Q: The target is a RES domain-containing protein from Betaproteobacteria: MSTNRCFLLSPHKRLSAASFQQARRHHGRWHRTGQQACYGFEHPALAMLEREVITNGRCLMPLYLHEARLPDTQSAPLDLRQVRAGQEQAVGGRFFDNPPQLLAVSSSSVCAEGTIYLISPKHPDFEQIKWSCLRTVNHISP

The starting binder is a nanobody, numbered sequentially: QVQLVETGGGLVQPGGSLRLSCTASGFTLSDKFTTWYRQAPGKQRELVAVILPDFDVTNYTDSVRGRFTISRDNTKNMVYLQMNSLKPEDTAVYYCNVPGGGSWGQGTQVTVSS

Computed backbone of the complex, before any changes:
């Protein structure tokens, strides 16, 4: 059976479900300020690219690449690819606050062929995610 | 709080169709996520379909995509699930729900058998 996993970058070497209970201080593409949110990426390269774009190449703090092994579910992720531009925060905000399921997916705004995961820390199955720190990631110079 | 009533279940042969209805009282469905879930005996409750409140966006679990259609009638405060090309694997109790909105109802039984 296929392993269901995604990747993310964090300044913390260790992650657990508790790491995502604190409300976000800044809005993002799919969440509003004050919400709990977790974003995953289908590949480490996508995670790094998204961070580079978001920070405009200016984050000098070392980050850790993490793998999240997602629980085996019988349902496909909620597909948000059809959500219109400009509506992501409204739809994502409802998902993060009252998730009908653990996972939703959309296309990366940076690389449309890349899949991003929206993972709601408020869903009971969030506690089942297994976190592994893979390595340190330093700023990538051209 | 949230009162949701599911109707329209029944016994059908494989390949048949049913239309489930979800009626809300005490609040408006048009501004909420509304979902259909199902639970087969001995299995966990699983998502079937979702309709988003502010857009004509619907989503389905892969096993029903192309066969089931979720829709909304705001004038009747109802959400529907049209189930076509039914298979024995679709046999379950079907529930509608507004995530974060309260306890589950009784559901409606769908049985697909020869």
């Amino acid at each position: 059976m296929s392993t269901n996993r995604c990747f993310l970058l964090s300044p913390h070497k260790r992650l657990s479900a508790a790491s995502f209970q604190q409300a976000r201080r800044h809005h993002g593409r799919w969440h509003r300020t004050g919400q709990q949110a977790c974003y995953g990426f289908e590949h480490p390269a996508l995670a790094m690219l998204e961070r580079e774009v978001i920070t405009n190449g200016r984050c000098l703090m070392p980050l850790y690449l993490h793998e999240a092994r997602l629980p085996d579910t019988q349902s496909a992720p909620l597909d948000l690819r059809q959500v219109r531009a400009g509506q992501e925060q409204a739809v994502g905000g409802r998902f993060f606050d009252n998730p009908p399921q653990l996972l939703a997916v959309s296309s990366s705004s940076v690389c449309a062929e890349g899949t991003i995961y929206l993972i709601s820390p408020k869903h009971p199955d969030f506690e089942q995610i297994k976190w592994s720190c893979l390595r340190t990631v330093n700023h990538i110079s051209p | 709080q949230v009162q949701l009533v599911e109707t329209g279940g029944g016994l059908v042969q494989p390949g048949g169709s049913l239309r489930l209805s979800c009626t809300a009282s005490g609040f408006t469905l048009s501004d909420k996520f509304t979902t259909w879930y199902r639970q087969a005996p001995g299995k966990q409750r699983e998502l079937v379909a979702v309709i988003l409140p502010d857009f004509d966006v619907t989503n389905y679990t892969d096993s029903v995509r192309g066969r089931f259609t979720i829709s909304r009638d705001n004038t009747k405060n109802m959400v529907y699930l049209q189930m076509n090309s039914l298979k024995p694997e679709d046999t379950a109790v079907y529930y509608c729900n507004v995530p974060g909105g309260g306890s589950w109802g009784q559901g409606t039984q769908v049985t697909v058998s020869s």

A: All structures and binding outcomes here are computed predictions, not measurements.

Q: What is the expected binding outcome of p.Phe55Val?

A: Probably much improved binding. The starting binder has no reliable pose, while this mutant settles with Val55, in CDR2, just grazing target Arg84. So light a contact suggests that the gain comes from shedding bulk. This becomes the running best.

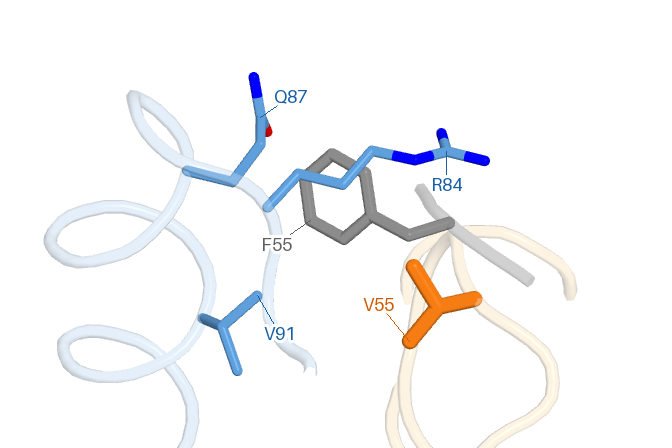
p.Phe55Val near target Arg84, Gln87 and Val91, with the old side chain gray, the new orange and target residues blue. These views use one predicted model apiece and draw its polar contacts as dashes; the text goes by what most predictions agree on, which may be fewer bonds.

Q: Does p.Phe33Val/p.Pro99Thr reduce the running best's predicted affinity?

A: Yes, sharply, and no dependable pose remains. Before the change, CDR1's Phe33 lies against target Leu78, Arg94, Phe95 and Pro100, and CDR3's Pro99 against target Asn98 and Pro100. Either substitution could be responsible.

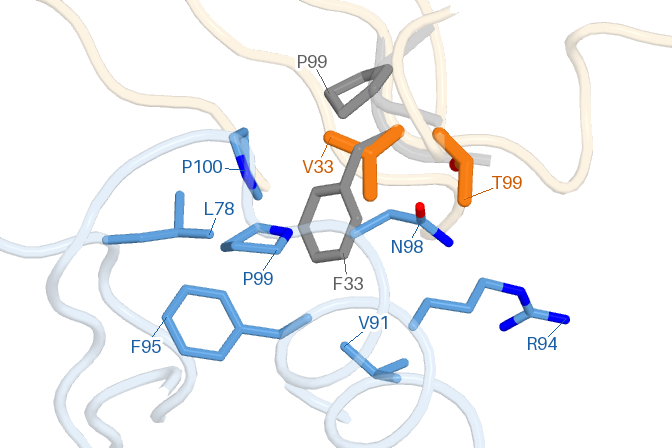
p.Phe33Val/p.Pro99Thr overlaid on the earlier pose, near target Leu78, Phe95 and Pro100.

Q: Is binding lost with p.Asp54Gln/p.Val57Ile?

A: No, predicted binding improves, and both CDR2 substitutions are kept. Gln54 gives up aspartate's salt bridge to target Arg94 and only brushes Ala90, while the longer Ile57 reaches target Val83 as well as Gln82. Binder Pro53 gains target Val91, and binder Asn59 hydrogen-bonds to target Asp79's backbone, though binder Leu47 leaves target Gln101. Neither substitution can be credited alone.

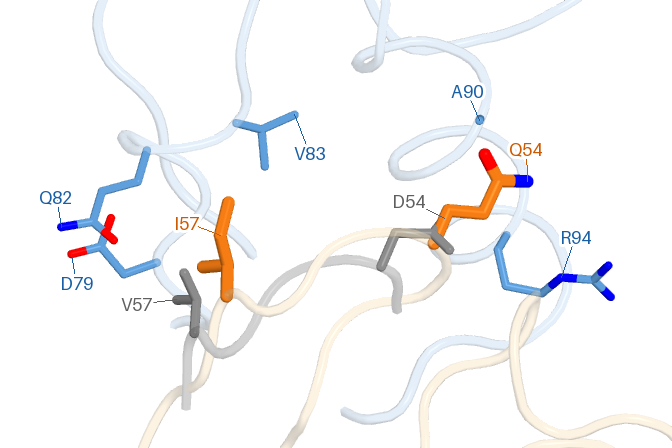
p.Asp54Gln/p.Val57Ile near target Gln82, Val83, Ala90 and Arg94.

Q: What is expected from p.Val50Lys?

A: Probably much weaker binding, with no settled pose. Val50 in CDR2 rests on target Leu78, a nonpolar neighbour that likely suits a long, charged lysine poorly. Valine stays.

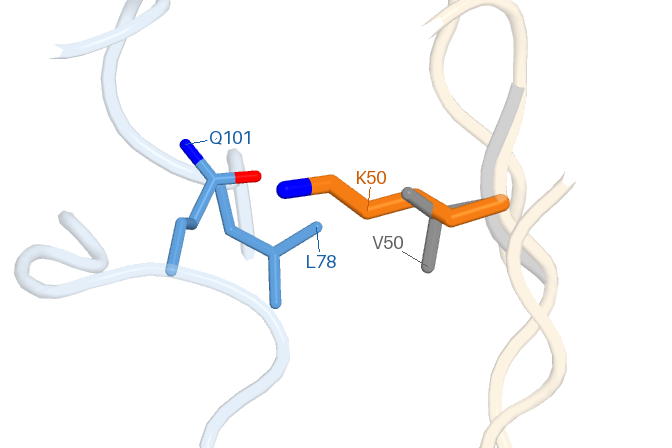
p.Val50Lys overlaid on the earlier pose, near target Leu78 and Gln101.

Q: Does p.Lys32Trp reduce affinity?

A: No, it is predicted to raise it, and Trp32 joins the running best. Lys32 in CDR1 holds a positive charge near target Arg94, whereas tryptophan lies against both Arg94 and Asn98. Trading repulsion for packing apparently outweighs two losses: binder Asp31's salt bridge to target Arg94, and binder Pro99's contact with target Asn98.

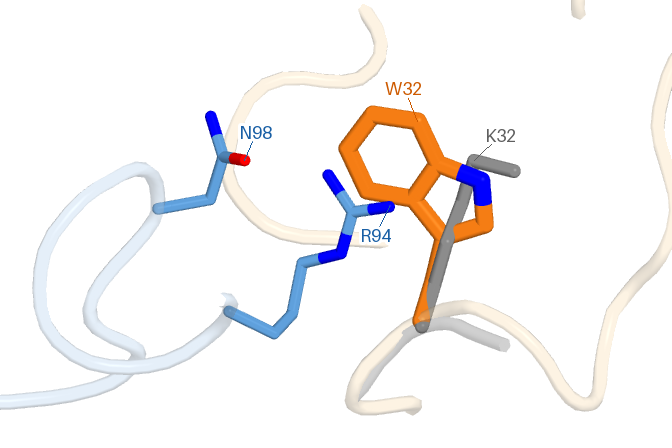
p.Lys32Trp beside target Arg94 and Asn98.

Q: Is binding lost with p.Leu52Phe/p.Thr58Ala/p.Gly101Leu?

A: No, a gain is predicted, and all three carry forward. In CDR2, Leu52 touches target Leu80 and Val91, and phenylalanine adds Leu78 and Val83. Binder Phe33 also picks up target Val91. Binder positions 58 and 101 make no lasting contact before or after, so fuller coverage of this hydrophobic patch is the likely explanation, though Phe52 is not tested alone.

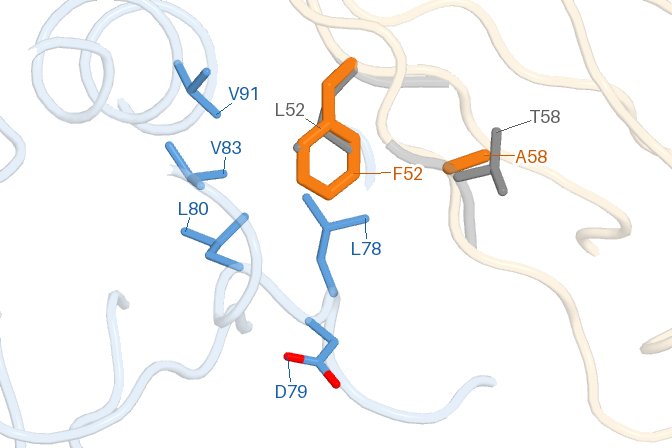
p.Leu52Phe/p.Thr58Ala with target Leu78, Leu80, Val83 and Val91.

Q: What is the expected outcome of p.Phe52Val/p.Pro53Met?

A: Probably greatly diminished binding, so neither is kept. Val52 retains only Leu78 of that target patch, and Met53 loses proline's contact with target Arg94. Binder Trp32 and Val55 lose contacts too, and binder Val50 swaps target Leu78 for Pro100. New hydrogen bonds from binder Asn59 apparently cannot make up for the lost packing.

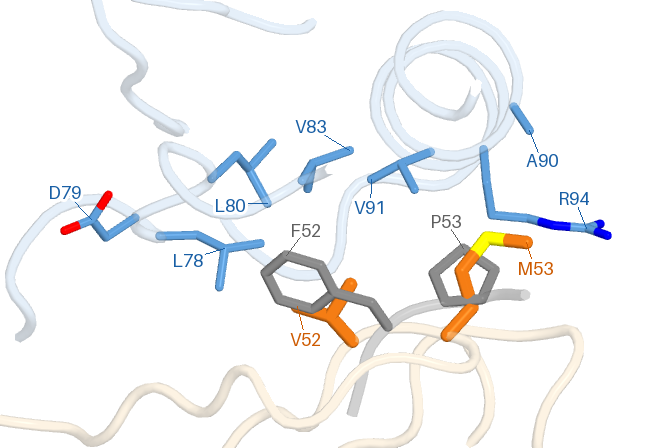
p.Phe52Val/p.Pro53Met near target Leu78, Leu80, Val83, Val91 and Arg94.

Q: Does p.Asp31Glu lower affinity?

A: No, predicted affinity stays about level, and Asp31 remains. Either residue at this CDR1 position hydrogen-bonds to target Arg94 through its own backbone, which may be why side-chain length matters little.

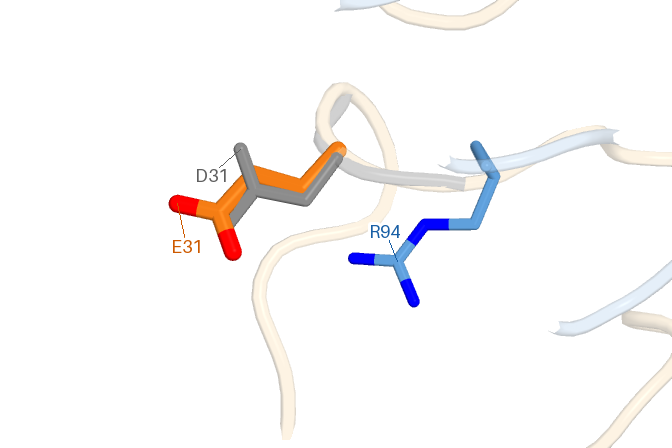
p.Asp31Glu beside target Arg94.

Q: Is binding lost with p.Trp32Tyr/p.Val50Tyr?

A: Yes, predicted binding declines steeply, leaving no trustworthy pose. The running best has Trp32 on target Arg94 and Asn98, and Val50 on target Leu78. Tyrosine may cover less at the first site or crowd the second, but the effects cannot be separated.

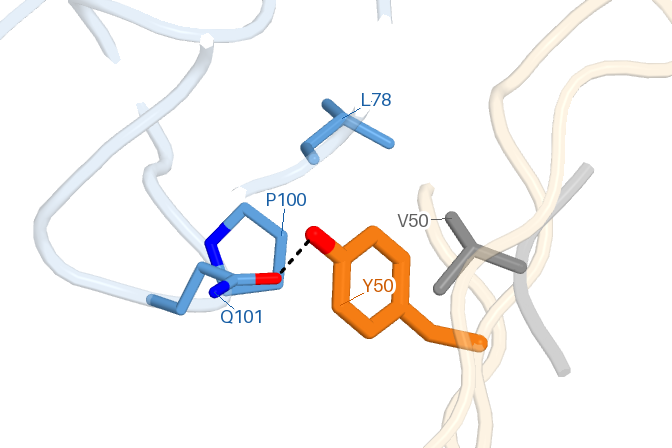
p.Val50Tyr near target Leu78, Pro100 and Gln101.

Q: What is the expected outcome of p.Phe33Ser?

A: Probably far weaker binding, with no reliable placement. Binder Phe33 nestles among target Leu78, Val91, Arg94, Phe95 and Pro100. A small, polar serine presumably leaves that largely hydrophobic site unfilled.

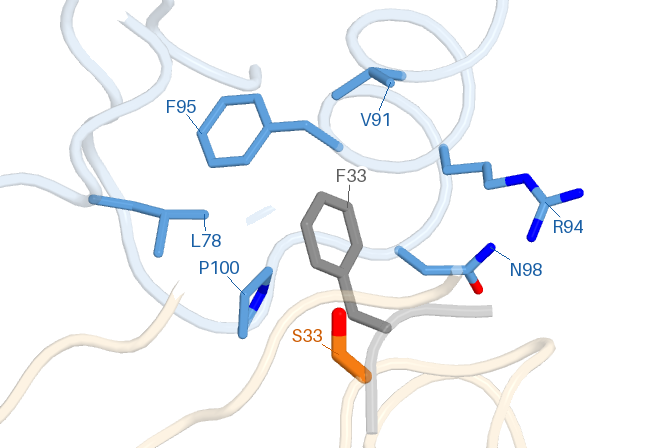
p.Phe33Ser among target Leu78, Val91, Arg94, Phe95 and Pro100.

Q: Does p.Phe33Leu/p.Pro99Gly/p.Gly100Pro reduce affinity?

A: Yes, the predicted drop is large, and the pose becomes uncertain. The binder gives up the Phe33 ring, the Pro99 that rests on target Pro100, and the Gly100 that skims target Asn98. Lost aromatic packing or a reshaped CDR3 backbone could each contribute.

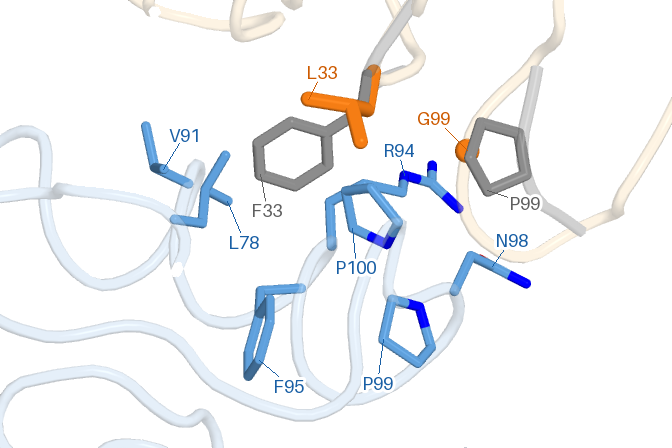
p.Phe33Leu/p.Pro99Gly overlaid on the earlier pose, near target Phe95, Asn98 and Pro100.

Q: Is binding lost with p.Phe33Trp/p.Gly100Leu?

A: Yes, modelled binding falls heavily, without a convincing pose. Tryptophan is aromatic but may be too large for Phe33's place beside target Phe95. Leucine also adds bulk where glycine just reaches target Asn98, so the cause is unresolved.

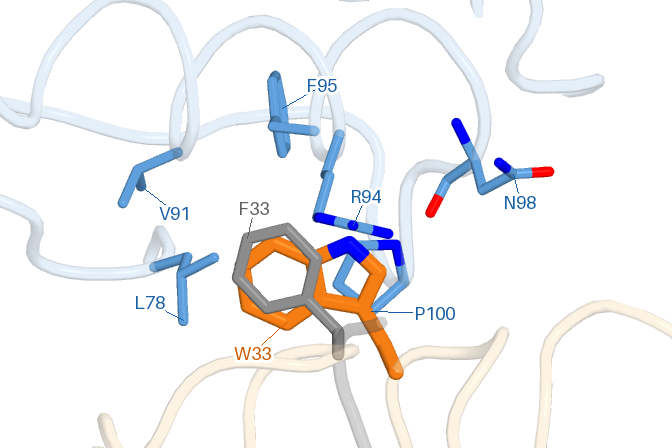
p.Phe33Trp among target Leu78, Val91, Phe95 and Pro100.

Q: What is expected from p.Gly100Asp?

A: Probably diminished binding. Aspartate packs against target Asn98 and hydrogen-bonds to it, where glycine hardly makes contact, so the contacts do not explain the decline. The running best keeps glycine.

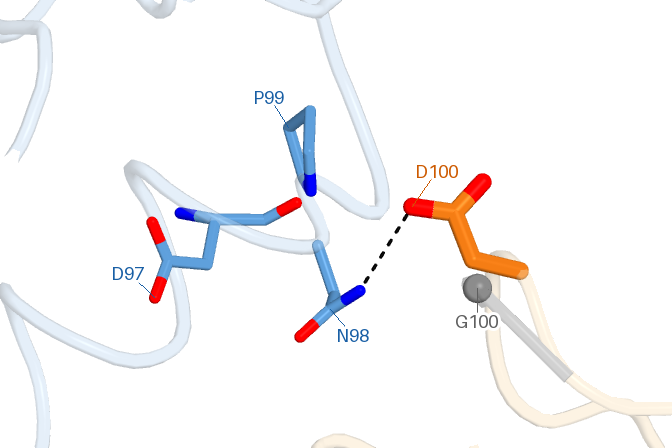
p.Gly100Asp near target Asp97, Asn98 and Pro99.

Q: Does p.Phe33Met/p.Thr35Pro/p.Ile57Val reduce affinity?

A: Yes, predicted affinity drops a long way. Met33 holds target Leu78, Phe95 and Pro100 but loses Val91 and Arg94, and Val57 no longer reaches target Val83. Pro35 sits more firmly on target Pro100 than threonine does, and binder Pro99 gains contacts with target Asn98 and Pro99. The lost packing may outweigh these gains, or proline may strain CDR1.

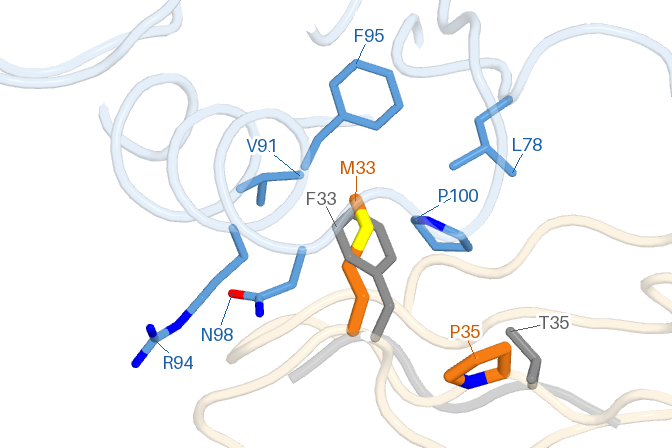
p.Phe33Met/p.Thr35Pro near target Leu78, Val91, Arg94, Phe95 and Pro100.

Q: Is binding lost with p.Asp31Gln?

A: No, it is predicted to be roughly preserved. Gln31 makes the same backbone hydrogen bond to target Arg94, suggesting that the negative charge is dispensable here. The running best is unchanged.

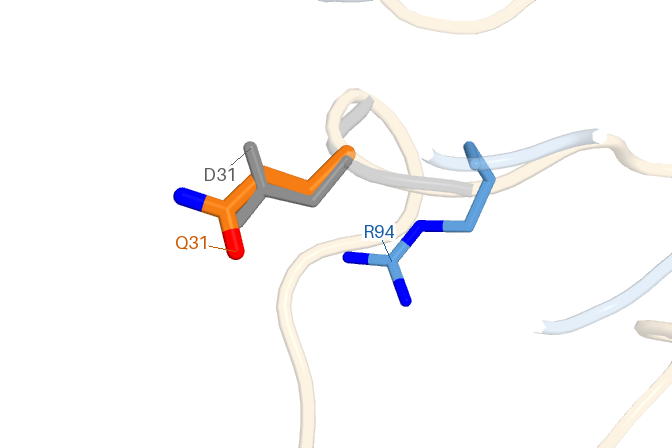
p.Asp31Gln beside target Arg94.

Q: What is the expected outcome of p.Trp32Lys/p.Val55Tyr?

A: Probably much poorer binding. Lys32 brings positive charge back beside target Arg94 and loses Asn98. Tyr55 touches target Val91 as well as Gln87, but the binder shifts: its Val50 and Phe52 leave target Leu78, and its Phe33 leaves target Val91. Binder Asp31 regains its salt bridge, yet repulsion at 32 and bulk at 55 plausibly cost more, in line with the earlier single substitutions.

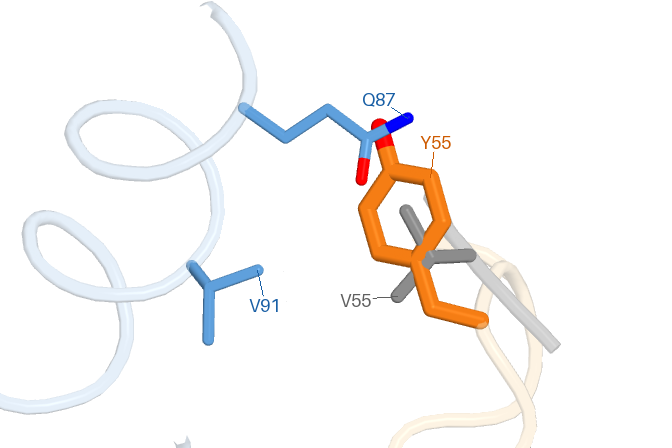
p.Val55Tyr beside target Gln87 and Val91.

Q: Does p.Pro99Ala reduce affinity?

A: No, computed affinity is about the same. Alanine rests on target Pro100 as proline does, so the ring seems unnecessary for this CDR3 contact. The binder keeps Pro99.

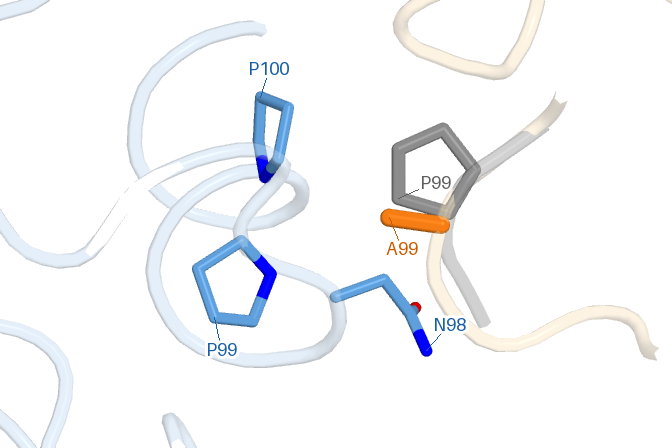
p.Pro99Ala near target Asn98, Pro99 and Pro100.

Q: Which design is best overall?

A: The one carrying p.Lys32Trp/p.Leu52Phe/p.Asp54Gln/p.Phe55Val/p.Val57Ile/p.Thr58Ala/p.Gly101Leu, which has a confidently modelled interface and is predicted to bind far better than the start: QVQLVETGGGLVQPGGSLRLSCTASGFTLSDWFTTWYRQAPGKQRELVAVIFPQVDIANYTDSVRGRFTISRDNTKNMVYLQMNSLKPEDTAVYYCNVPGLGSWGQGTQVTVSS

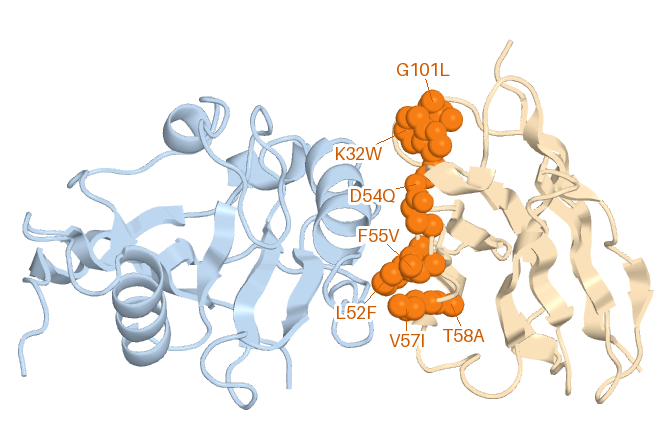
The final complex, with the target pale blue, the binder pale orange and side chains that differ from the start as orange spheres.

Q: What does this target want from a binder?

A: The predictions favor close hydrophobic packing from CDR1 and CDR2. Two binder phenylalanines form the core: Phe33 against target Leu78, Val91, Arg94, Phe95 and Pro100, and Phe52 across target Leu78, Leu80, Val83 and Val91. Around them, the favored side chains are a broad, uncharged Trp32 on target Arg94 and Asn98, compact valines at 50 and 55 on target Leu78 and Gln87 respectively, and an Ile57 long enough to reach target Val83. Binder Asn59 adds a hydrogen bond to the backbone of target Asp79. Binder position 31 tolerates glutamate or glutamine, and 99 tolerates alanine.

The predictions disfavor lysine at binder positions 32 and 50, large aromatics at 55 and aspartate at 100. Every mutant that replaces Phe33 fares far worse, although only serine is tested alone. Extra hydrogen bonds or a salt bridge do not rescue the mutants that give up core packing.